# Binder variants against a bacterial cupin protein

The target is a bacterial (S)-ureidoglycine aminohydrolase cupin domain-containing protein.

Target sequence: MKDVYIRKPNDKERRLLESCPIWEHEPAQWDAEYDERCETCLIIEGTAVVSGSDGQTYAFTRGDLVTFRPNMSCVWKVLEKIRKHYLFDMDTDEHSASS

Starting minibinder, the first baseline: NNYASGENLTEEEKIEIMRDIIRALKGVVKNDVKLRYMISQLDEILSEYESERKRRRYKGEILARALRIIDRLHSLGKIPTAHRSYLRSLVKLL

Structure prediction before any mutation:
């Protein structure tokens, strides 16, 4: 299992994430720890690299949909000023009804 | 502000770090009344941190409170995990 999944968003995902808050950051490097929530981001500017505890390095840039595995430890490195939308526990199957 | 590893920070640099944390959070939470209250708690923490007597007596409690506020904003989805981790790394330098 990979610590980070990177792909292009479909139209529904793009519209949802574009309604979410934007975060931005200048180049820097720090340790990060993800909690139990699944975090999904749409990168709209810049480039960053995440080095997971699995020993792998994941690079992403403008246009990428990036999903971080819950409970992952990593090193975050922003290479070019990054701007991204983000959302926790994005509901990919739209389940709000009781089971 | 590009901070060195945290081992040799002056007290002035530590206060600037705390000020940067507050500035970053104010930029994220501009129109939310509940979040503005949480940010005012960080302003209080900064004031306590600037007081040499309170800092020496209560530093661990001041820093723990700062971490709790940062973590609470993250749990509410108001900052992404990368930002929470960055802000916590700044607090750890104090």
């Amino acid at each position: 299992m990979k610590d980070v999944y990177i792909r292009k968003p479909n139209d529904k995902e793009r519209r949802l994430l574009e309604s979410c808050p934007i975060w931005e950051h200048e180049p820097a490097q720090w340790d990060a720890e993800y909690d139990e929530r699944c975090e999904t981001c749409l990168i709209i500017e810049g480039t960053a690299v995440v080095s997971g505890s699995d020993g792998q390095t994941y690079a992403f840039t403008r246009g990428d949909l990036v999903t971080f595995r819950p409970n992952m430890s990593c090193v975050w490195k922003v290479l070019e000023k990054i701007r991204k939308h983000y959302l926790f526990d994005m509901d990919t199957d739209e389940h709000s009804a009781s089971s | 502000n590009n901070y060195a590893s945290g081992e040799n920070l002056t007290e002035e640099e530590k206060i600037e770090i705390m000020r940067d944390i507050i500035r970053a959070l104010k930029g994220v939470v501009k129109n939310d009344v509940k979040l503005r209250y949480m940010i005012s708690q960080l302003d209080e923490i900064l004031s306590e941190y600037e007081s040499e007597r309170k800092r020496r007596r209560y530093k661990g409690e001041i820093l723990a409170r700062a971490l709790r506020i940062i973590d609470r904003l993250h749990s509410l989805g108001k900052i992404p995990t990368a930002h929470r981790s960055y802000l916590r790394s700044l607090v750890k330098l104090l």

All structures and binding outcomes here are computer predictions, not measurements.

## The binder's loop and helix 4

Binder Pro80, in the loop before helix 4, rests against target Trp23 and Tyr86. Is P80S good or bad for binding?

Result: Predicted to be very bad. No reliable binding pose emerges. Proline's rigid, nonpolar ring probably both shapes the loop and fits the aromatic rings, which serine does poorly.

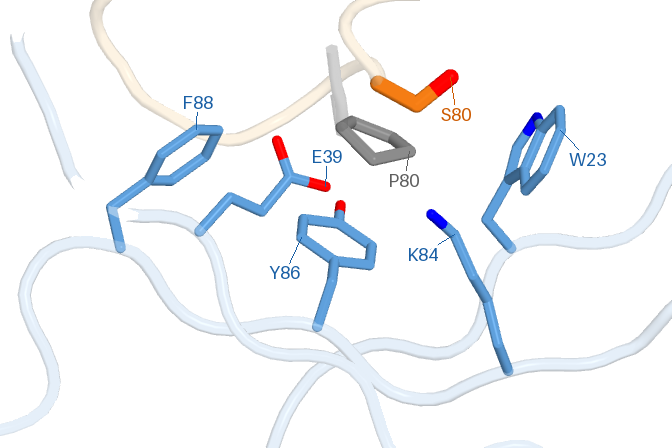
P80S on the baseline pose, with the old side chain gray, the new one orange, and target residues, including Trp23 and Tyr86, blue. Here and below, any dashes link polar atoms that lie close in one sampled model; the text counts only contacts that most of the models share.

Binder Lys78, in the loop, makes a backbone hydrogen bond to target Tyr86. Binder Ala82, in helix 4, makes one to target Trp30 and nestles against target Trp23 and Trp76. Is K78S with A82Y positive, negative or null for affinity?

Result: Strongly negative, by prediction. The binder finds no convincing placement. Tyrosine may be too large for the space between the tryptophans, though neither change is tested alone.

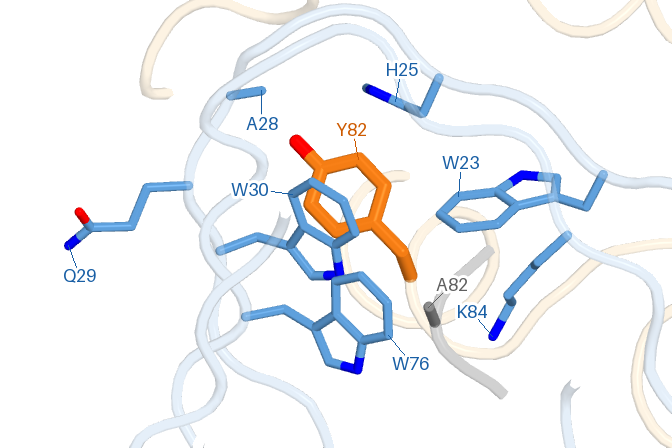
A82Y on the baseline pose, among target Trp23, Trp30 and Trp76.

Binder Asp20, in helix 1, has no stable target contact, while Pro80 meets target Trp23 and Tyr86. Is D20E with P80S a gain or a loss?

Result: A large predicted loss, with no dependable pose. P80S does this alone, so D20E evidently offers no rescue.

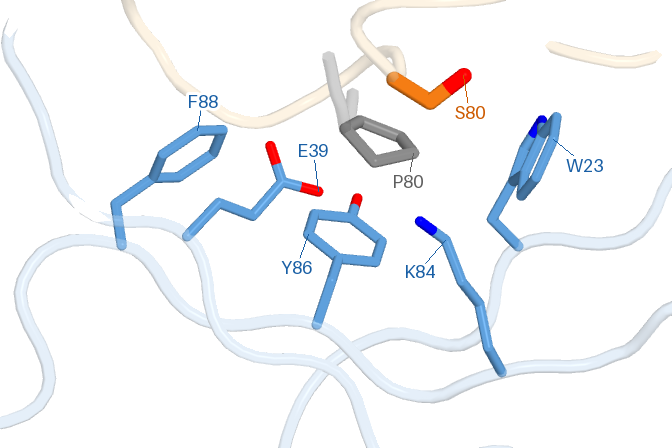
P80S on the baseline pose, beside target Trp23 and Tyr86.

Binder Ser89, in helix 4, grazes target Trp30. How is binding affected by S89P?

Result: Very negatively, as modelled. The complex is no longer well defined. Proline lacks the backbone NH that helices use for hydrogen bonding, so it may distort helix 4.

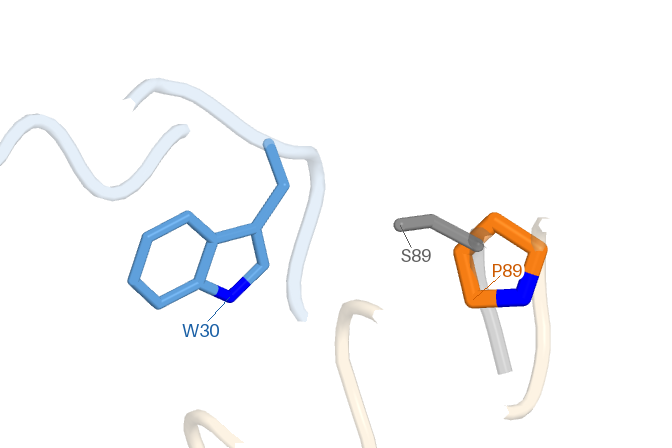
S89P on the baseline pose, near target Trp30.

Binder Arg84, in helix 4, hydrogen-bonds to the backbone of target Glu33. Is R84K good or bad for binding?

Result: Predicted to be neither, so the baseline stays. Lysine makes no lasting target contact, suggesting that this hydrogen bond contributes little.

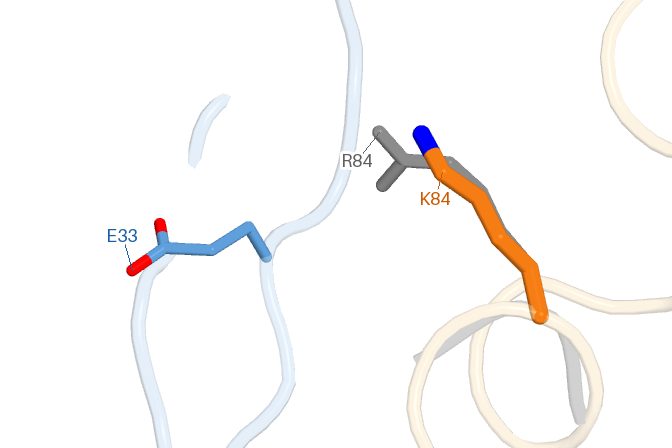
R84K beside target Glu33.

Binder Pro80 lies against target Trp23 and Tyr86. Does P80R rate as positive, negative or null for affinity?

Result: The prediction is strongly negative, and no clear pose forms. With both small serine and long arginine faring badly, proline's particular shape seems to matter.

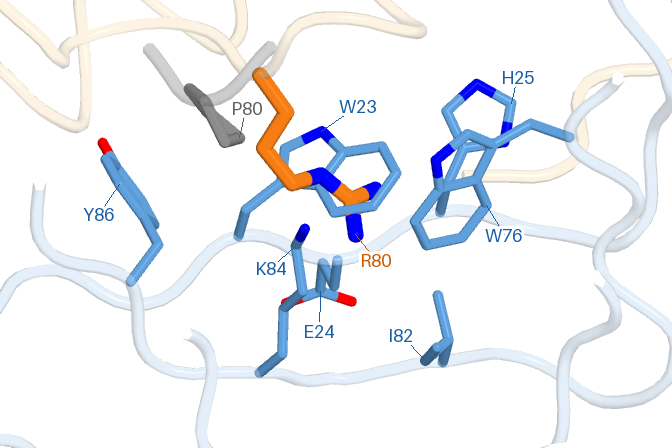
P80R on the baseline pose, near target Trp23, Lys84 and Tyr86.

Binder His83, in helix 4, leans on target Trp23. Is H83A a gain or a loss for binding?

Result: A predicted gain, and H83A enters the baseline. Alanine still contacts target Trp23, and its smaller side chain may let the helix settle more comfortably.

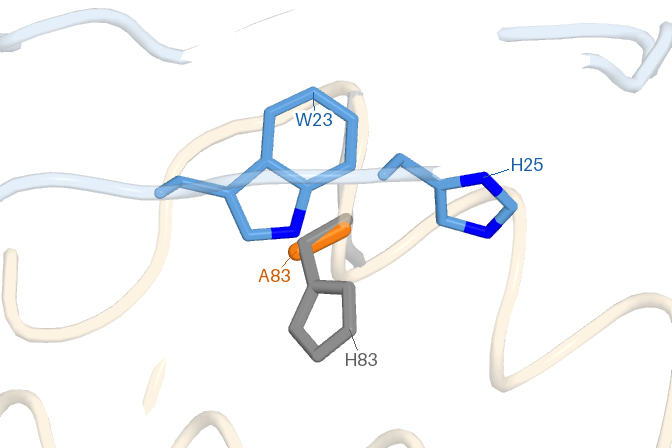
H83A beside target Trp23 and His25.

## Around target Arg37 and the aromatic strands

Binder His74, in helix 3, makes a backbone hydrogen bond to target Arg37, and binder Pro80 now touches target Trp23, Lys84 and Tyr86. How is binding affected by H74Y with P80S?

Result: Very negatively, by prediction, with no trustworthy pose. P80S is enough to explain this, leaving the effect of H74Y unknown.

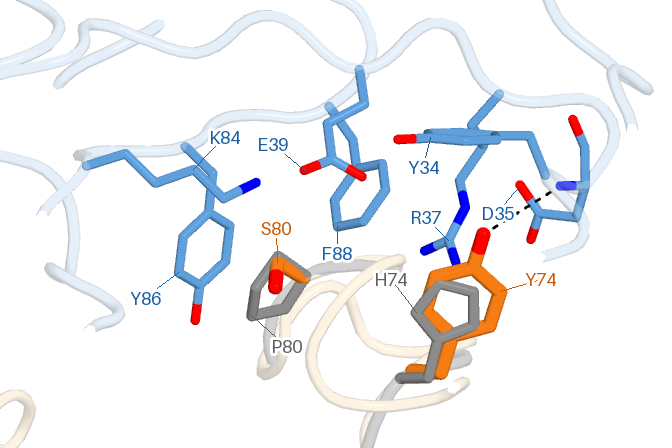
H74Y and P80S with target Arg37, Lys84 and Tyr86.

The binder's own Tyr86, in helix 4, lies against target His25 and Trp30. Is Y86I good or bad for binding?

Result: Very bad, as modelled. The binder's placement becomes uncertain. Isoleucine is hydrophobic, but its branched shape probably cannot replace a flat ring against these aromatic residues.

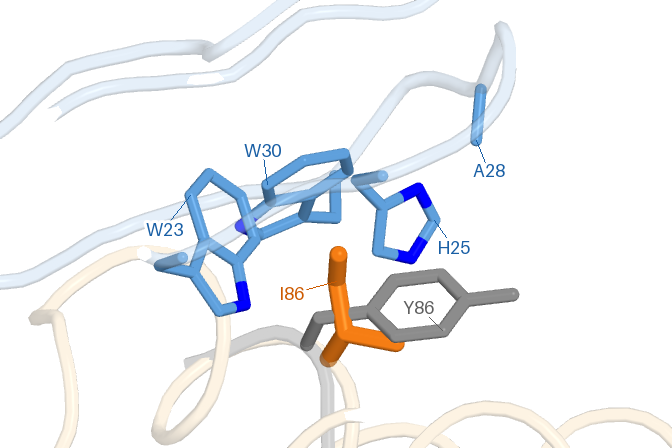
Y86I on the baseline pose, facing target His25 and Trp30.

Binder Gly77, in the loop, brushes target Arg37, Tyr86 and Phe88. Is G77S positive, negative or null for affinity?

Result: Computed to be strongly negative, without a reliable pose. Glycine allows backbone angles that other residues resist, and the turn out of helix 3 may depend on them.

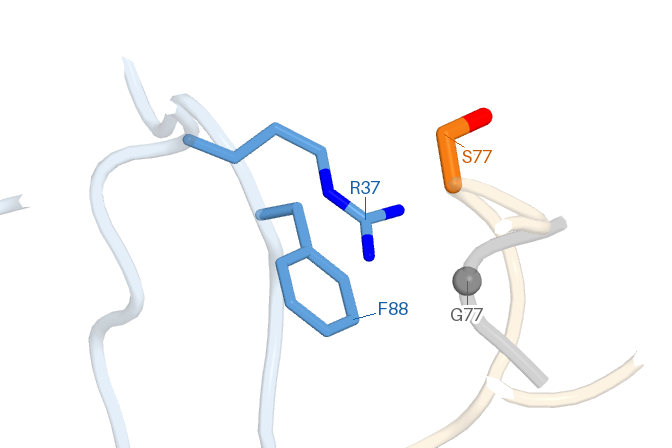
G77S on the baseline pose, near target Arg37 and Phe88.

Binder Ala82 sits against target Trp23 and Trp76, with a backbone hydrogen bond to target Trp30. Is A82K a gain or a loss?

Result: A large predicted loss. No convincing complex appears. Lysine probably overfills the pocket while bringing a positive charge close to target Lys84.

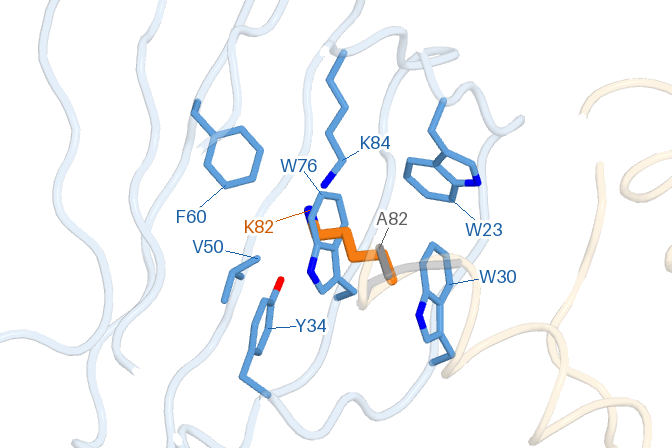
A82K on the baseline pose, among target Trp23, Trp76 and Lys84.

Binder Ala83 contacts target Trp23. How is binding affected by A83W?

Result: Very negatively in the model, which finds no settled pose. Alanine outperforms both histidine and tryptophan, suggesting that room here is limited.

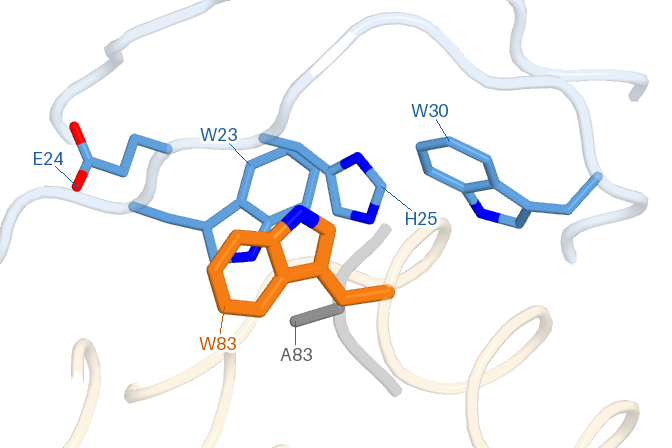
A83W on the baseline pose, beside target Trp23 and His25.

In this baseline, binder Arg84 only skims target Glu33. Is R84M good or bad for binding?

Result: Predicted to be bad. Methionine has no stable target contact. Binder Ser85 loses its hydrogen bond to the target Glu33 backbone, although binder Tyr86 gains contact with target Ala28. Since lysine is tolerated in the starting design, positive charge near the glutamate may be what helps.

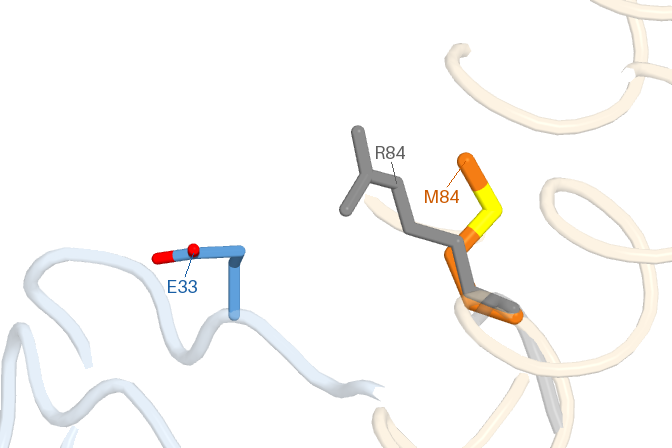
R84M beside target Glu33.

Binder Ala82 tucks its methyl group against target Trp23 and Trp76 and bonds through its backbone to target Trp30. Is A82S positive, negative or null for affinity?

Result: Positive, by prediction, and A82S joins H83A in the baseline. Serine keeps the backbone bond, adds hydrogen bonds to target His25 and Lys84, and fits against target His25 and Trp76. Binder Ile79 gains contact with target Trp23, and binder Ser85 switches its hydrogen bond from target Glu33 to Trp30. The small hydroxyl probably satisfies the pocket's polar groups without crowding it.

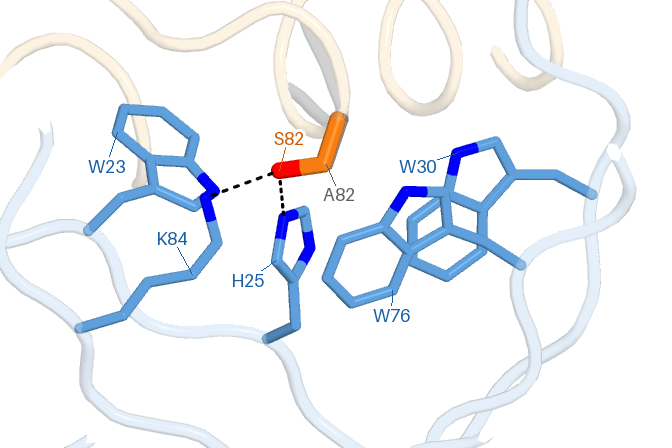
A82S among target His25, Trp30, Trp76 and Lys84.

## Helix 1 and the loop's surroundings

Binder Leu25, in helix 1, lightly touches target Trp23, as binder Ser89 does target Trp30. Is L25F with S89A a gain or a loss?

Result: A large computed loss, with no dependable pose. Such faint contacts do not explain it. Phenylalanine might crowd its neighbours, but the two changes cannot be separated.

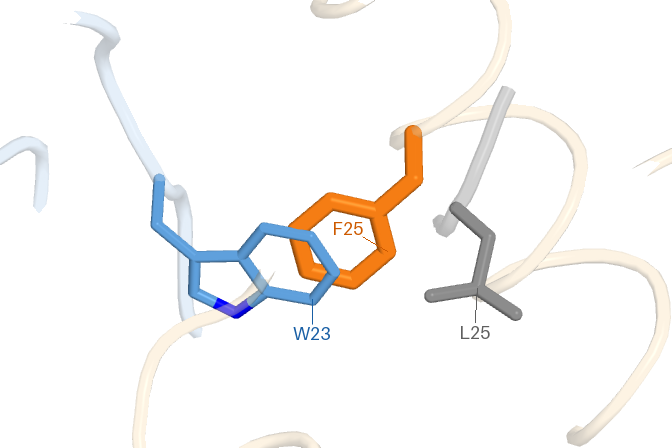
L25F on the baseline pose, near target Trp23.

Binder Gly77 lies just within reach of target Arg37, Tyr86 and Phe88. How is binding affected by G77I?

Result: Negatively, as predicted by the model. Isoleucine grazes only target Arg37, and binder Ile79 loses contact with target Trp23. Binder His74 gains a hydrogen bond to target Asp35, and binder Tyr86 reaches target Ala28. The loop again seems to prefer glycine's flexibility. Bulk alone is an unlikely cause, given the larger drop with serine on an earlier baseline.

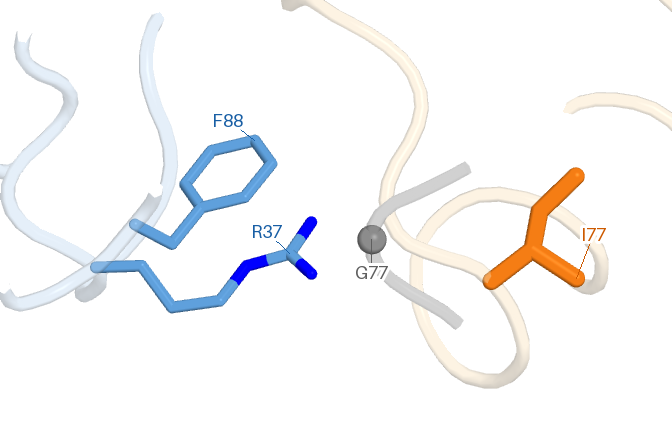
G77I near target Arg37 and Phe88.

Binder Val28, in helix 1, rests on target Trp23. Binder Thr81, in helix 4, touches target Tyr34 and hydrogen-bonds to target Glu39 through both backbone and side chain. Is V28A with T81M good or bad for binding?

Result: Predicted to be very bad. Ala28 loses steady contact with the target. Met81 lies against target Glu33 and Tyr34 but keeps only the backbone bond to target Glu39. Binder Ser82 parts from target His25, while binder His74 gains contact with target Phe88. Losing valine's packing, threonine's hydroxyl or both could be responsible.

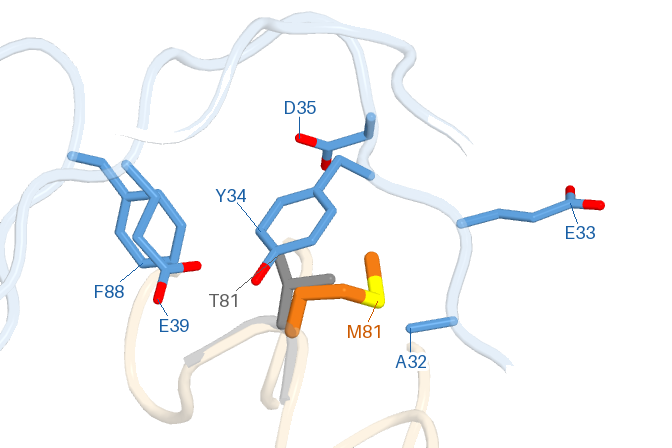
T81M among target Glu33, Tyr34 and Glu39.

Binder Leu25 brushes target Trp23, and binder Ala83 sits against the same residue. Is L25I with A83G positive, negative or null for affinity?

Result: Strongly positive, by prediction, and both changes enter the baseline. Ile25 has no stable target contact, and Gly83 only skims target Trp23 and His25, so these contacts do not explain the gain. Glycine may let helix 4 approach more closely, matching the trend toward smaller residues at 83, but L25I could also contribute.

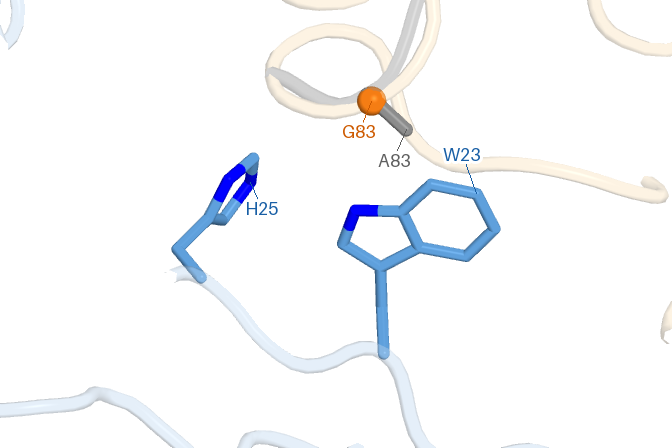
A83G beside target Trp23 and His25.

Binder Ser75, in helix 3, makes a backbone hydrogen bond to target Arg37. Is S75G a gain or a loss?

Result: A predicted wash, so the baseline keeps serine. Glycine makes the same backbone bond, which probably explains why the side chain is dispensable.

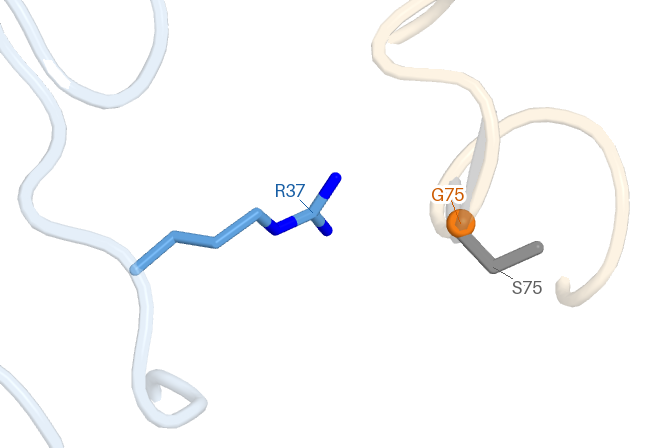
S75G beside target Arg37.

## The whole interface

The best design overall carries L25I, A82S and H83G relative to the start. It is predicted to bind far better, with a confidently modelled interface.

Final sequence: NNYASGENLTEEEKIEIMRDIIRAIKGVVKNDVKLRYMISQLDEILSEYESERKRRRYKGEILARALRIIDRLHSLGKIPTSGRSYLRSLVKLL

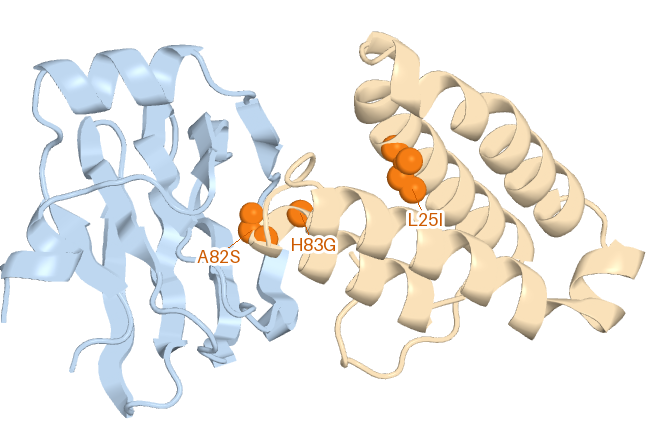
The final complex, with the target pale blue, the binder pale orange and the side chains that differ from the start as orange spheres.

What does this target want from a binder? The predictions favor a close fit against its aromatic strands. Binder Val28, Ile79, Pro80 and Leu87 gather nonpolar side chains around target Trp23, and binder Tyr86 sets a ring against target His25 and Trp30. The binder's loop does best with glycine at 77 and proline at 80.

The favored design also places small hydroxyl side chains along helix 4: Thr81 bonds to target Glu39, Ser82 to target His25 and Lys84, and Ser85 to target Trp30. Binder position 83 does best when very small, with glycine tested only alongside Ile25, and position 84 seems to prefer a positive charge. Helix 3 holds target Arg37 largely through the backbone of binder His74 and Ser75.

The predictions argue against bulky residues at binder positions 82 and 83, proline at 89, isoleucine in place of the ring at 86, and replacing the loop's glycine or proline.